Editing a nanobody against L antigen family member 3

The target is L antigen family member 3 from Dermanyssoidea, or possibly one domain of it: MSCSEIPEQCKSTDDTSEVPKRHSVTFQIPMKSNAYAKIVQASLQVDPEPERSRCSKTIEVFDCDLRVHITGLDMKNLRNASTNFFELFDLVTQTIEQFGKD

The starting nanobody is: QVQLQESGGGLVQAGGSLRLSCAASGHIPSSYWMGWFRQAPGKEREFVGAIHLSRGIKSYADSVKDRFTISRDNAKNTVYLEMNNLKPEDTAVYYCAAGNVSAFGFALGGGEYYWGQGTQVTVSS

Predicted structure:
Amino acid sequence: MSCSEIPEQCKSTDDTSEVPKRHSVTFQIPMKSNAYAKIVQASLQVDPEPERSRCSKTIEVFDCDLRVHITGLDMKNLRNASTNFFELFDLVTQTIEQFGKD
Amino acid sequence: QVQLQESGGGLVQAGGSLRLSCAASGHIPSSYWMGWFRQAPGKEREFVGAIHLSRGIKSYADSVKDRFTISRDNAKNTVYLEMNNLKPEDTAVYYCAAGNVSAFGFALGGGEYYWGQGTQVTVSS
């Protein structure tokens, strides 16, 4: 009789039962054109700091909308990341508008 | 003084659709967000979605982002929540809220805002 039915790996396999704690939000931001949205997307994506952020951020363009998906480890982290995103977004869009007037 | 009144709640079968309305009495500055939270029995109140009244930015929780749509009537102080493909997990009291905070701050309950009395949505399987 084999007693090797104790592959404790079955218990180890259940270690994936922990629920990932993610908090996320999606913003849908109307832009005045597809071309404008792509310029803003590109400006936001060249920030050399995103990969060192404690949050992940995905920026996509769909028609004339900028779709931004932000995730964080907790709600405070998510709130701070969203606030920082909109501060940068406003700076970028104001800069683009300023060039258009100059 | 602003008062928010929700309507459109009720009982619906899973997979069904429901549309909630939130009418505001009084002036709401266009810098405000209007949106929705929900609370199921024994759970914390959670953000559902909101729209910035002047910028038109919409914000959604991931659990609803492909099923729920927020819109507003430009001629009225009214915000709608169109709920499609409803699931039993969507059963909750839905509260309308309006506030002068960022979309995410509004989502977390930060800042000053007004609340409606809530409307019950029940999704049966």

Numbering runs sequentially along each chain, not by an antibody scheme. Every structure and outcome here is a computer prediction, untested by experiment.

The site has a strand side and a helical side. On the strands, nanobody Lys58 and Tyr60 make backbone hydrogen bonds with target Gln28 and Thr26, while nanobody Asp62 hydrogen-bonds to target Ser24, Thr26 and His69. CDR2 also reaches across to the target's helical Phe86 and Asp90, and CDR3 lies along its Met75, Leu78, Arg79 and Ser82. Each mutant is made from, and compared with, the best design so far, which we call the incumbent.

1. We begin with Arg55 to His, Lys58 to Arg and Gly105 to Phe. Arg55 forms a salt bridge with target Asp90, Lys58 pairs with the Gln28 backbone, and Gly105 grazes Arg79. The modelled interaction gets much weaker, and the nanobody cannot be placed reliably. A short, mostly neutral histidine probably gives up the salt bridge, though any of the edits could be responsible.

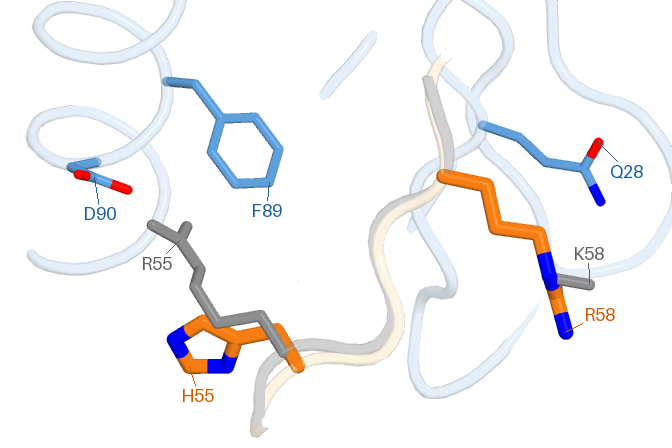
Lys58 to Arg and Arg55 to His, overlaid on the earlier pose near target Gln28, Phe89 and Asp90, with old side chains gray, new ones orange and target residues blue. Only one of the repeated predictions is pictured each time, with dashes for its possible hydrogen bonds; some don't hold up in repeat predictions, and the text doesn't count them.

2. Next come Ile57 to Leu, Ser102 to Asp and Phe104 to Tyr. Ile57 rests against target Ile29 and Phe86, Ser102 has no regular partner, and Phe104 covers target Met75, Leu78, Arg79 and Ser82. This is a far poorer predicted binder, with no dependable pose. Altered branching, an added charge or an extra hydroxyl might each upset the fit.

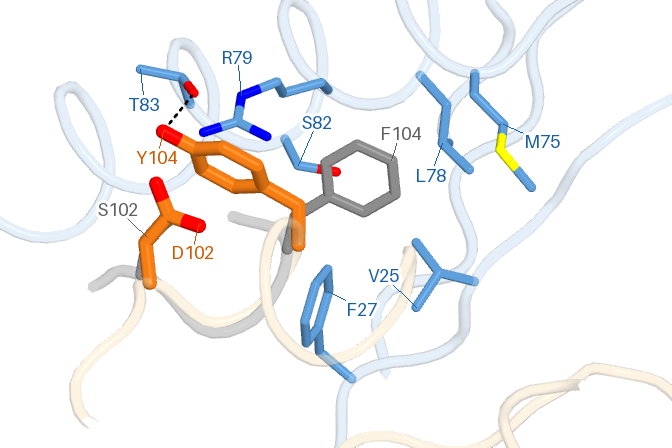
Phe104 to Tyr and Ser102 to Asp, with target Met75, Leu78, Arg79 and Ser82.

3. Now take Ile57 to Val, Ser102 to Asn and Leu108 to Ala. Ser102 is free of the target, whereas Ile57 meets its Ile29 and Phe86, and Leu108 its Met75 and Arg79. The modelled interface deteriorates sharply, leaving the docking uncertain. Shortening two hydrophobic side chains plausibly loosens both loops at once.

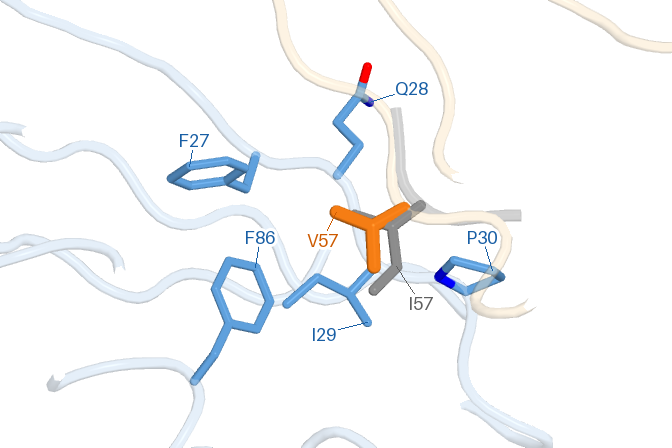
Ile57 to Val beside target Phe27, Ile29 and Phe86.

4. This mutant combines Ile57 to Gln, Lys58 to Tyr and Phe104 to Leu. The old residues touch, respectively, the target's Ile29 and Phe86, its Gln28 backbone, and its helix around Leu78. The edits are expected to reduce affinity greatly, and no clear pose emerges. A polar amide on a hydrophobic patch is one suspect.

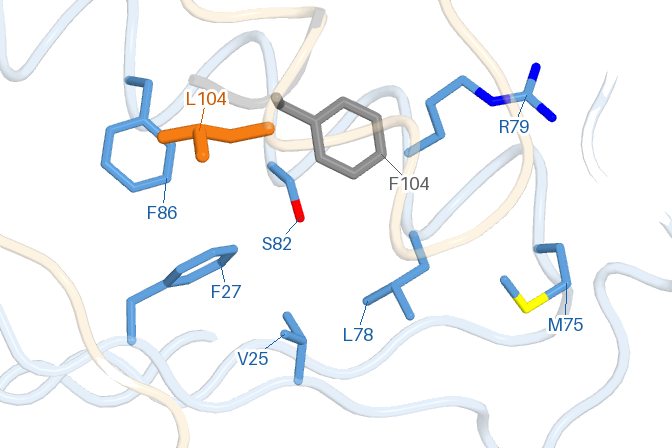
Phe104 to Leu among target Met75, Leu78, Arg79 and Ser82.

5. Within CDR2 we have Gly56 to Gln, Ile57 to Glu and Ser59 to Asn. Gly56 skims target Gln28 and Pro30, Ile57 contacts Ile29 and Phe86, and Ser59 lies against Phe27. The result is a much poorer predicted binder whose contacts cannot be trusted. Burying a carboxylate is probably costly, and larger neighbours may disturb the strand pairing.

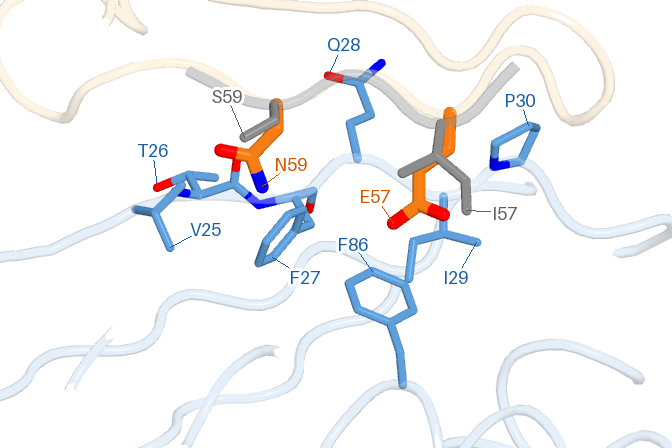
Ile57 to Glu and Ser59 to Asn, overlaid on the earlier pose near target Phe27, Ile29 and Phe86.

6. Consider Ile57 to His, Phe104 to Asp and Leu108 to Phe. Ile57 sits on target Ile29 and Phe86, while the other two share Met75 and Arg79 on the target helix. The modelled interaction becomes far weaker, with no settled arrangement. Aspartate could in principle pair with Arg79, but any such benefit seems outweighed by disturbed hydrophobic packing.

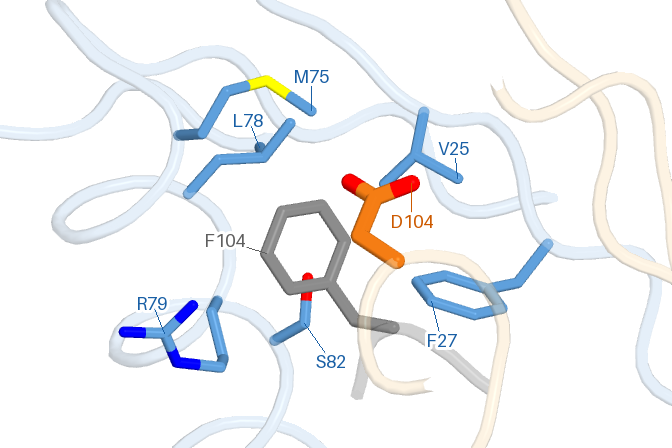
Phe104 to Asp, overlaid on the earlier pose near target Met75, Leu78 and Arg79.

7. The same positions now take Ile57 to Leu, Phe104 to Leu and Leu108 to Ile. Again the first faces target Ile29 and Phe86, and the others the helix around Arg79. The modelled interface deteriorates badly, and the pose is unresolved. All three remain hydrophobic, which suggests that shape matters as well as greasiness.

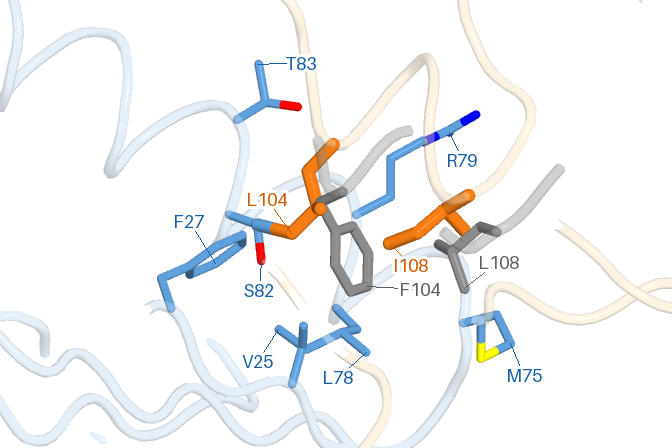
Phe104 to Leu and Leu108 to Ile, with target Met75, Leu78 and Arg79.

8. Here the edits are Ile57 to Leu, Ser59 to Gly and Leu108 to Asp. Their target partners are Ile29 and Phe86, then Phe27, then Met75 and Arg79. This set is expected to reduce affinity steeply, and it yields no credible pose. Glycine and aspartate may sacrifice packing, but every mutant so far also replaces Ile57, a possible common cause.

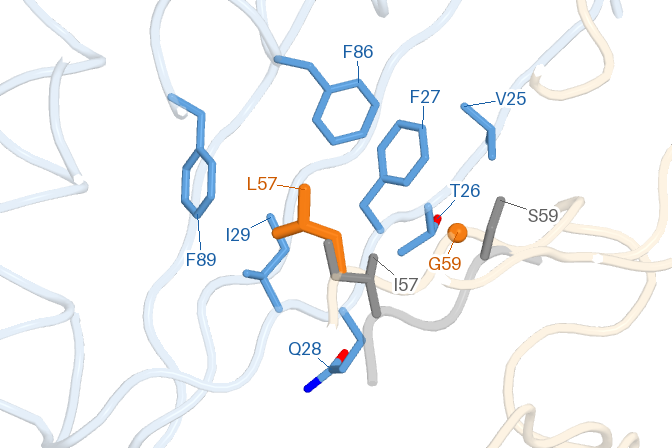
Ile57 to Leu and Ser59 to Gly beside target Phe27, Ile29 and Phe86.

9. Phe104 to Ala removes the ring that spans target Met75, Leu78, Arg79 and Ser82. The modelled interaction gets stronger, and this mutant becomes the incumbent. Ala104 keeps only Arg79, and nanobody Asp62 stops packing against target Ser24. Lost contacts do not explain a gain; perhaps the smaller residue lets CDR3 settle more comfortably against the helix.

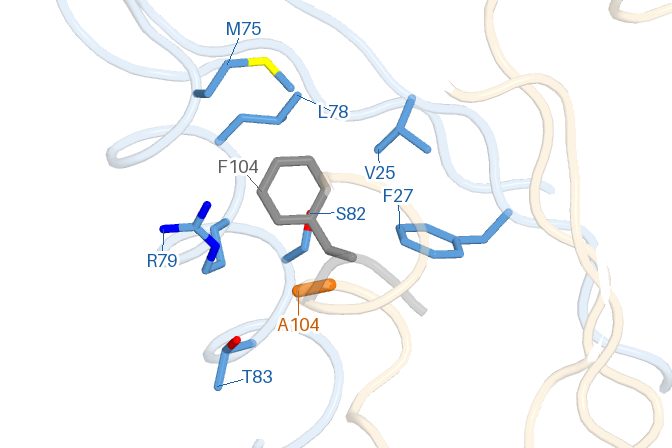
Phe104 to Ala, with target Met75, Leu78, Arg79 and Ser82.

10. Next door, Ala103 to Pro changes a residue that touches target Phe27 and Phe86. This is a far poorer predicted binder. Pro103 has no lasting contact, and target Leu78 trades nanobody Leu108 for Ala104. Proline restricts the backbone, and in this particular loop sequence it seems to draw position 103 away from the aromatic pair.

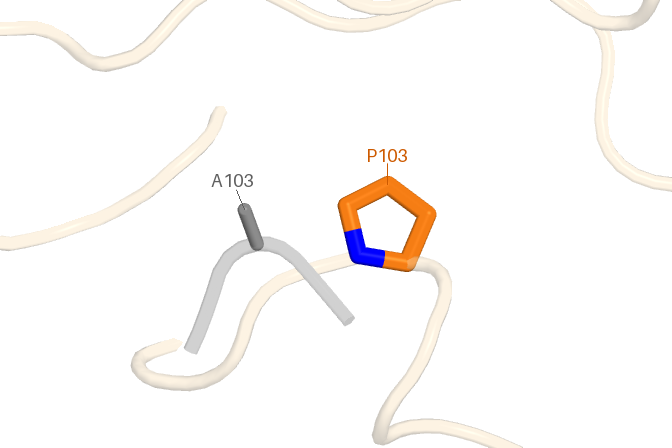
Ala103 to Pro, with the old binder overlaid on the new pose and no target residue near enough to draw.

11. We turn to Ile57 to Phe, Ser59 to Asn and Ser102 to His. In the incumbent, Ile57 touches target Phe27, Ile29 and Phe86, Ser59 shares Phe27, and Ser102 lacks a consistent partner. The modelled interface deteriorates severely, with no reliable placement. Two larger side chains may crowd the space around Phe27.

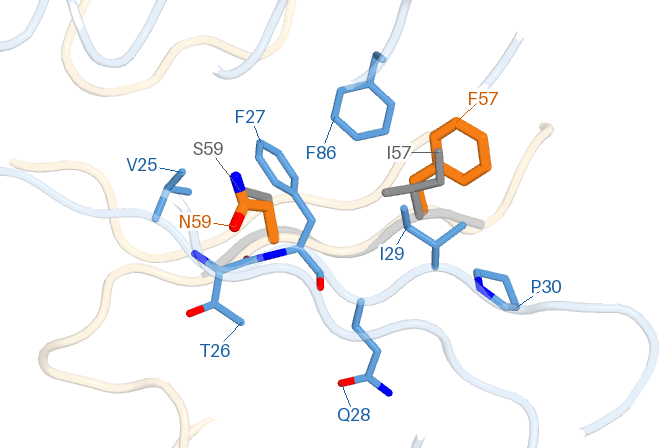
Ile57 to Phe and Ser59 to Asn, overlaid on the earlier pose near target Phe27, Ile29 and Phe86.

12. Ala103 to Ile enlarges the side chain that meets target Phe27 and Phe86. Predicted affinity is essentially unchanged, so the incumbent stays. Ile103 holds Phe86 but not Phe27, and nanobody Ala104 leaves target Arg79. The extra hydrophobic bulk may simply offset the packing it displaces.

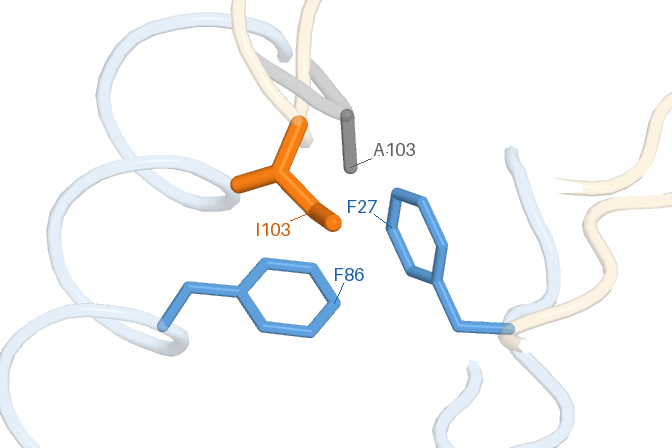
Ala103 to Ile beside target Phe27 and Phe86.

13. Trp33 to Ser, in CDR1, comes with Ala103 to Pro and Ala107 to Leu. Trp33 makes no persistent contact, Ala103 lies on target Phe27 and Phe86, and Ala107 only brushes Val25. The modelled interface improves, and all three edits are carried forward. Leu107 reaches target Val25 and Leu78, and this time Pro103 keeps both phenylalanines. Nanobody Asp62 gains packing on target Ser24 and His69 but loses its hydrogen bond to Thr26; nanobody Ala104 and Leu108 release target Arg79 and Leu78, respectively. Leucine may anchor the loop between strand and helix so that proline now fits, although removing the tryptophan could also contribute.

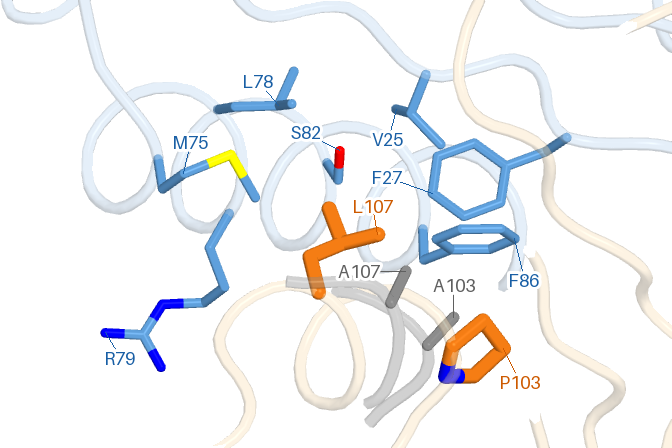
Ala103 to Pro and Ala107 to Leu, with target Val25, Phe27, Leu78 and Phe86.

14. Arg55 to Lys keeps the positive charge at the salt bridge to target Asp90. The modelled interaction gets weaker. Lys55 makes only glancing contact with target Pro30 and Asp90, and nanobody Asp62 loses its packing against target His69. Charge alone appears insufficient: arginine's longer reach and forked tip probably suit this carboxylate better.

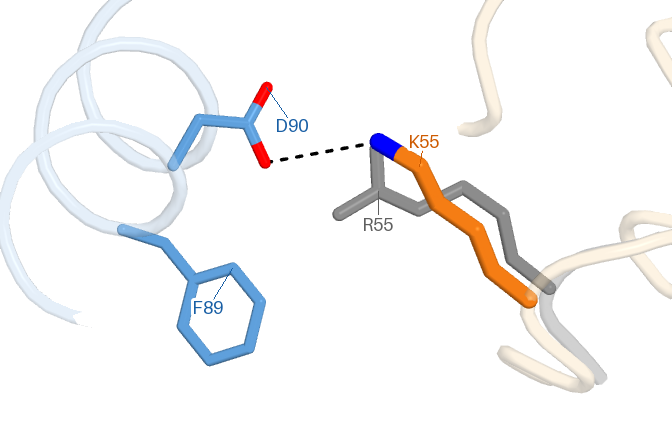
Arg55 to Lys near target Phe89 and Asp90.

15. Now we have Gly56 to Arg, Ile57 to Pro and Leu107 to Ile. Gly56 lightly touches target Gln28 and Pro30, Ile57 meets Ile29 and Phe86, and Leu107 bridges Val25 and Leu78. A much poorer predicted binder results, without a convincing pose. Proline could distort the backbone beside the paired strand, but its effect is not isolated.

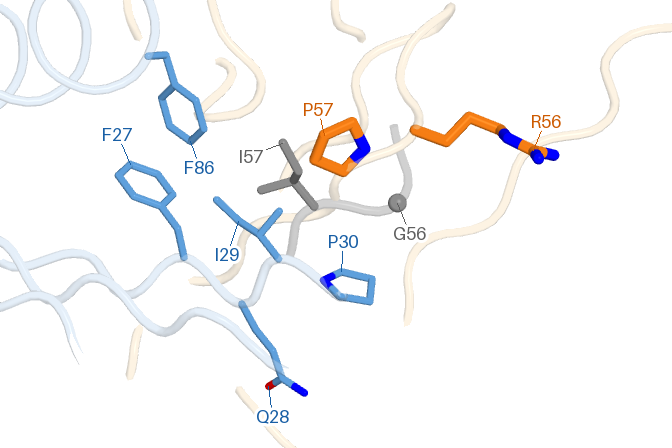
Ile57 to Pro and Gly56 to Arg, with target Gln28, Ile29, Pro30 and Phe86.

16. Ile57 to Tyr, on its own, changes the residue lying against target Ile29 and Phe86. It is expected to reduce affinity greatly. Tyr57 keeps both partners and adds target Phe89; nanobody Asp62 regains its hydrogen bond to target Thr26, while nanobody Ala104 loses target Thr83. These contacts hardly explain so large a drop, though the ring may strain the fit.

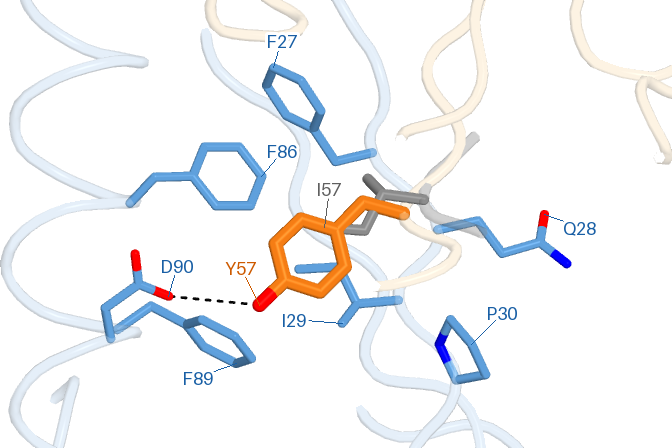
Ile57 to Tyr among target Ile29, Phe86 and Phe89.

17. Ala104 to Met lengthens a residue that by now rests on target Ser82 and Thr83. The modelled interface deteriorates. Met104 touches target Phe27, Ser82 and Phe86, while nanobody Pro103 loses Phe27. Methionine seems to compete with its neighbour for space, consistent with the earlier preference for alanine over phenylalanine here.

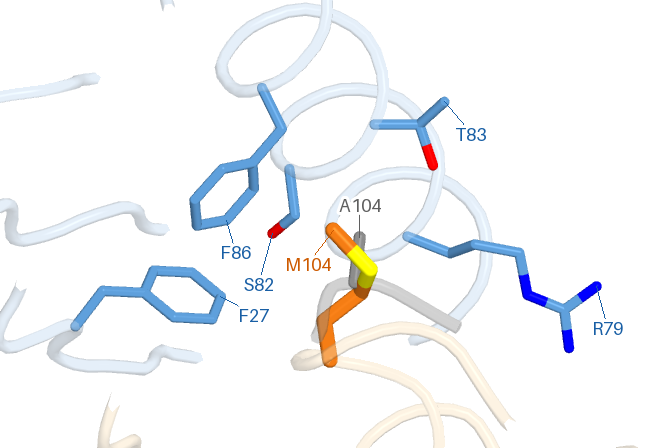
Ala104 to Met, with target Phe27, Ser82, Thr83 and Phe86.

18. Within CDR3 we have Gly99 to Ala, Gly105 to Ala and Glu112 to Gly. Gly105 just grazes target Arg79, and the others have no stable target contact. Together they are expected to enhance affinity, and the mutant becomes the incumbent. Contacts at these positions stay as they were, and nanobody Asp62 loses packing against target His69, so the interface offers no direct explanation. A change in the loop's preferred shape is one possibility.

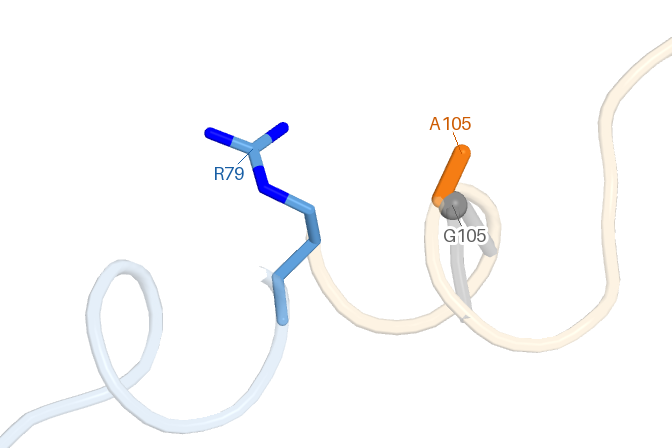
Gly105 to Ala beside target Arg79.

That last mutant is the best overall, a far better predicted binder than the starting nanobody, with a confidently modelled interface. It carries Trp33 to Ser, Gly99 to Ala, Ala103 to Pro, Phe104 to Ala, Gly105 to Ala, Ala107 to Leu and Glu112 to Gly.

Its sequence is: QVQLQESGGGLVQAGGSLRLSCAASGHIPSSYSMGWFRQAPGKEREFVGAIHLSRGIKSYADSVKDRFTISRDNAKNTVYLEMNNLKPEDTAVYYCAAANVSPAAFLLGGGGYYWGQGTQVTVSS

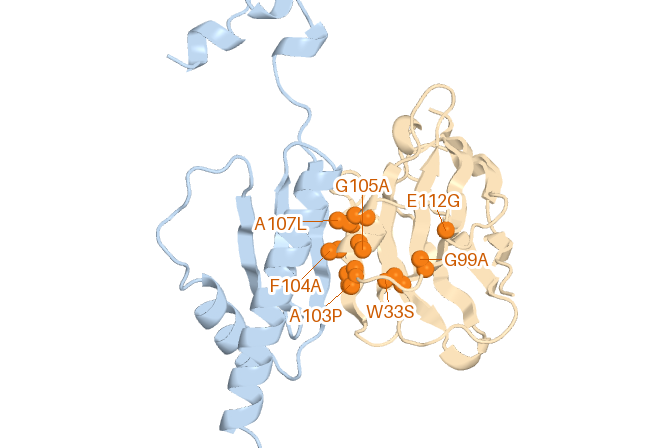
The whole final complex, with the target pale blue, the binder pale orange and side chains that differ from the start as orange spheres.

So what does this target want? Around CDR2, the predictions favor keeping what is there. Nanobody Lys58 and Tyr60 pair through their backbones with target Gln28 and Thr26, and the small Ser59 fits against target Phe27. From the framework, Asp62 meets target Ser24 and His69, and Lys65 lies on target Thr26. Arginine is preferred to lysine at 55, opposite target Asp90, and isoleucine is favored at 57, against target Ile29 and Phe86. Every mutant replacing that isoleucine is a far poorer predicted binder, although only tyrosine is tried alone.

In CDR3, the predictions favor compact residues at 103 and 104: proline on target Phe27 and Phe86, and alanine on target Ser82 and Thr83. Leucines follow, with 107 on target Val25 and Leu78, and 108 on target Met75 and Arg79. The proline depends on its setting, and is favored only in the company of Ser33 and Leu107. The things to avoid are bulk at 104, an aromatic ring at 57 and, less certainly, polar or charged groups at the hydrophobic contacts. Above all, a side chain that touches more of this target does not necessarily make a better predicted binder.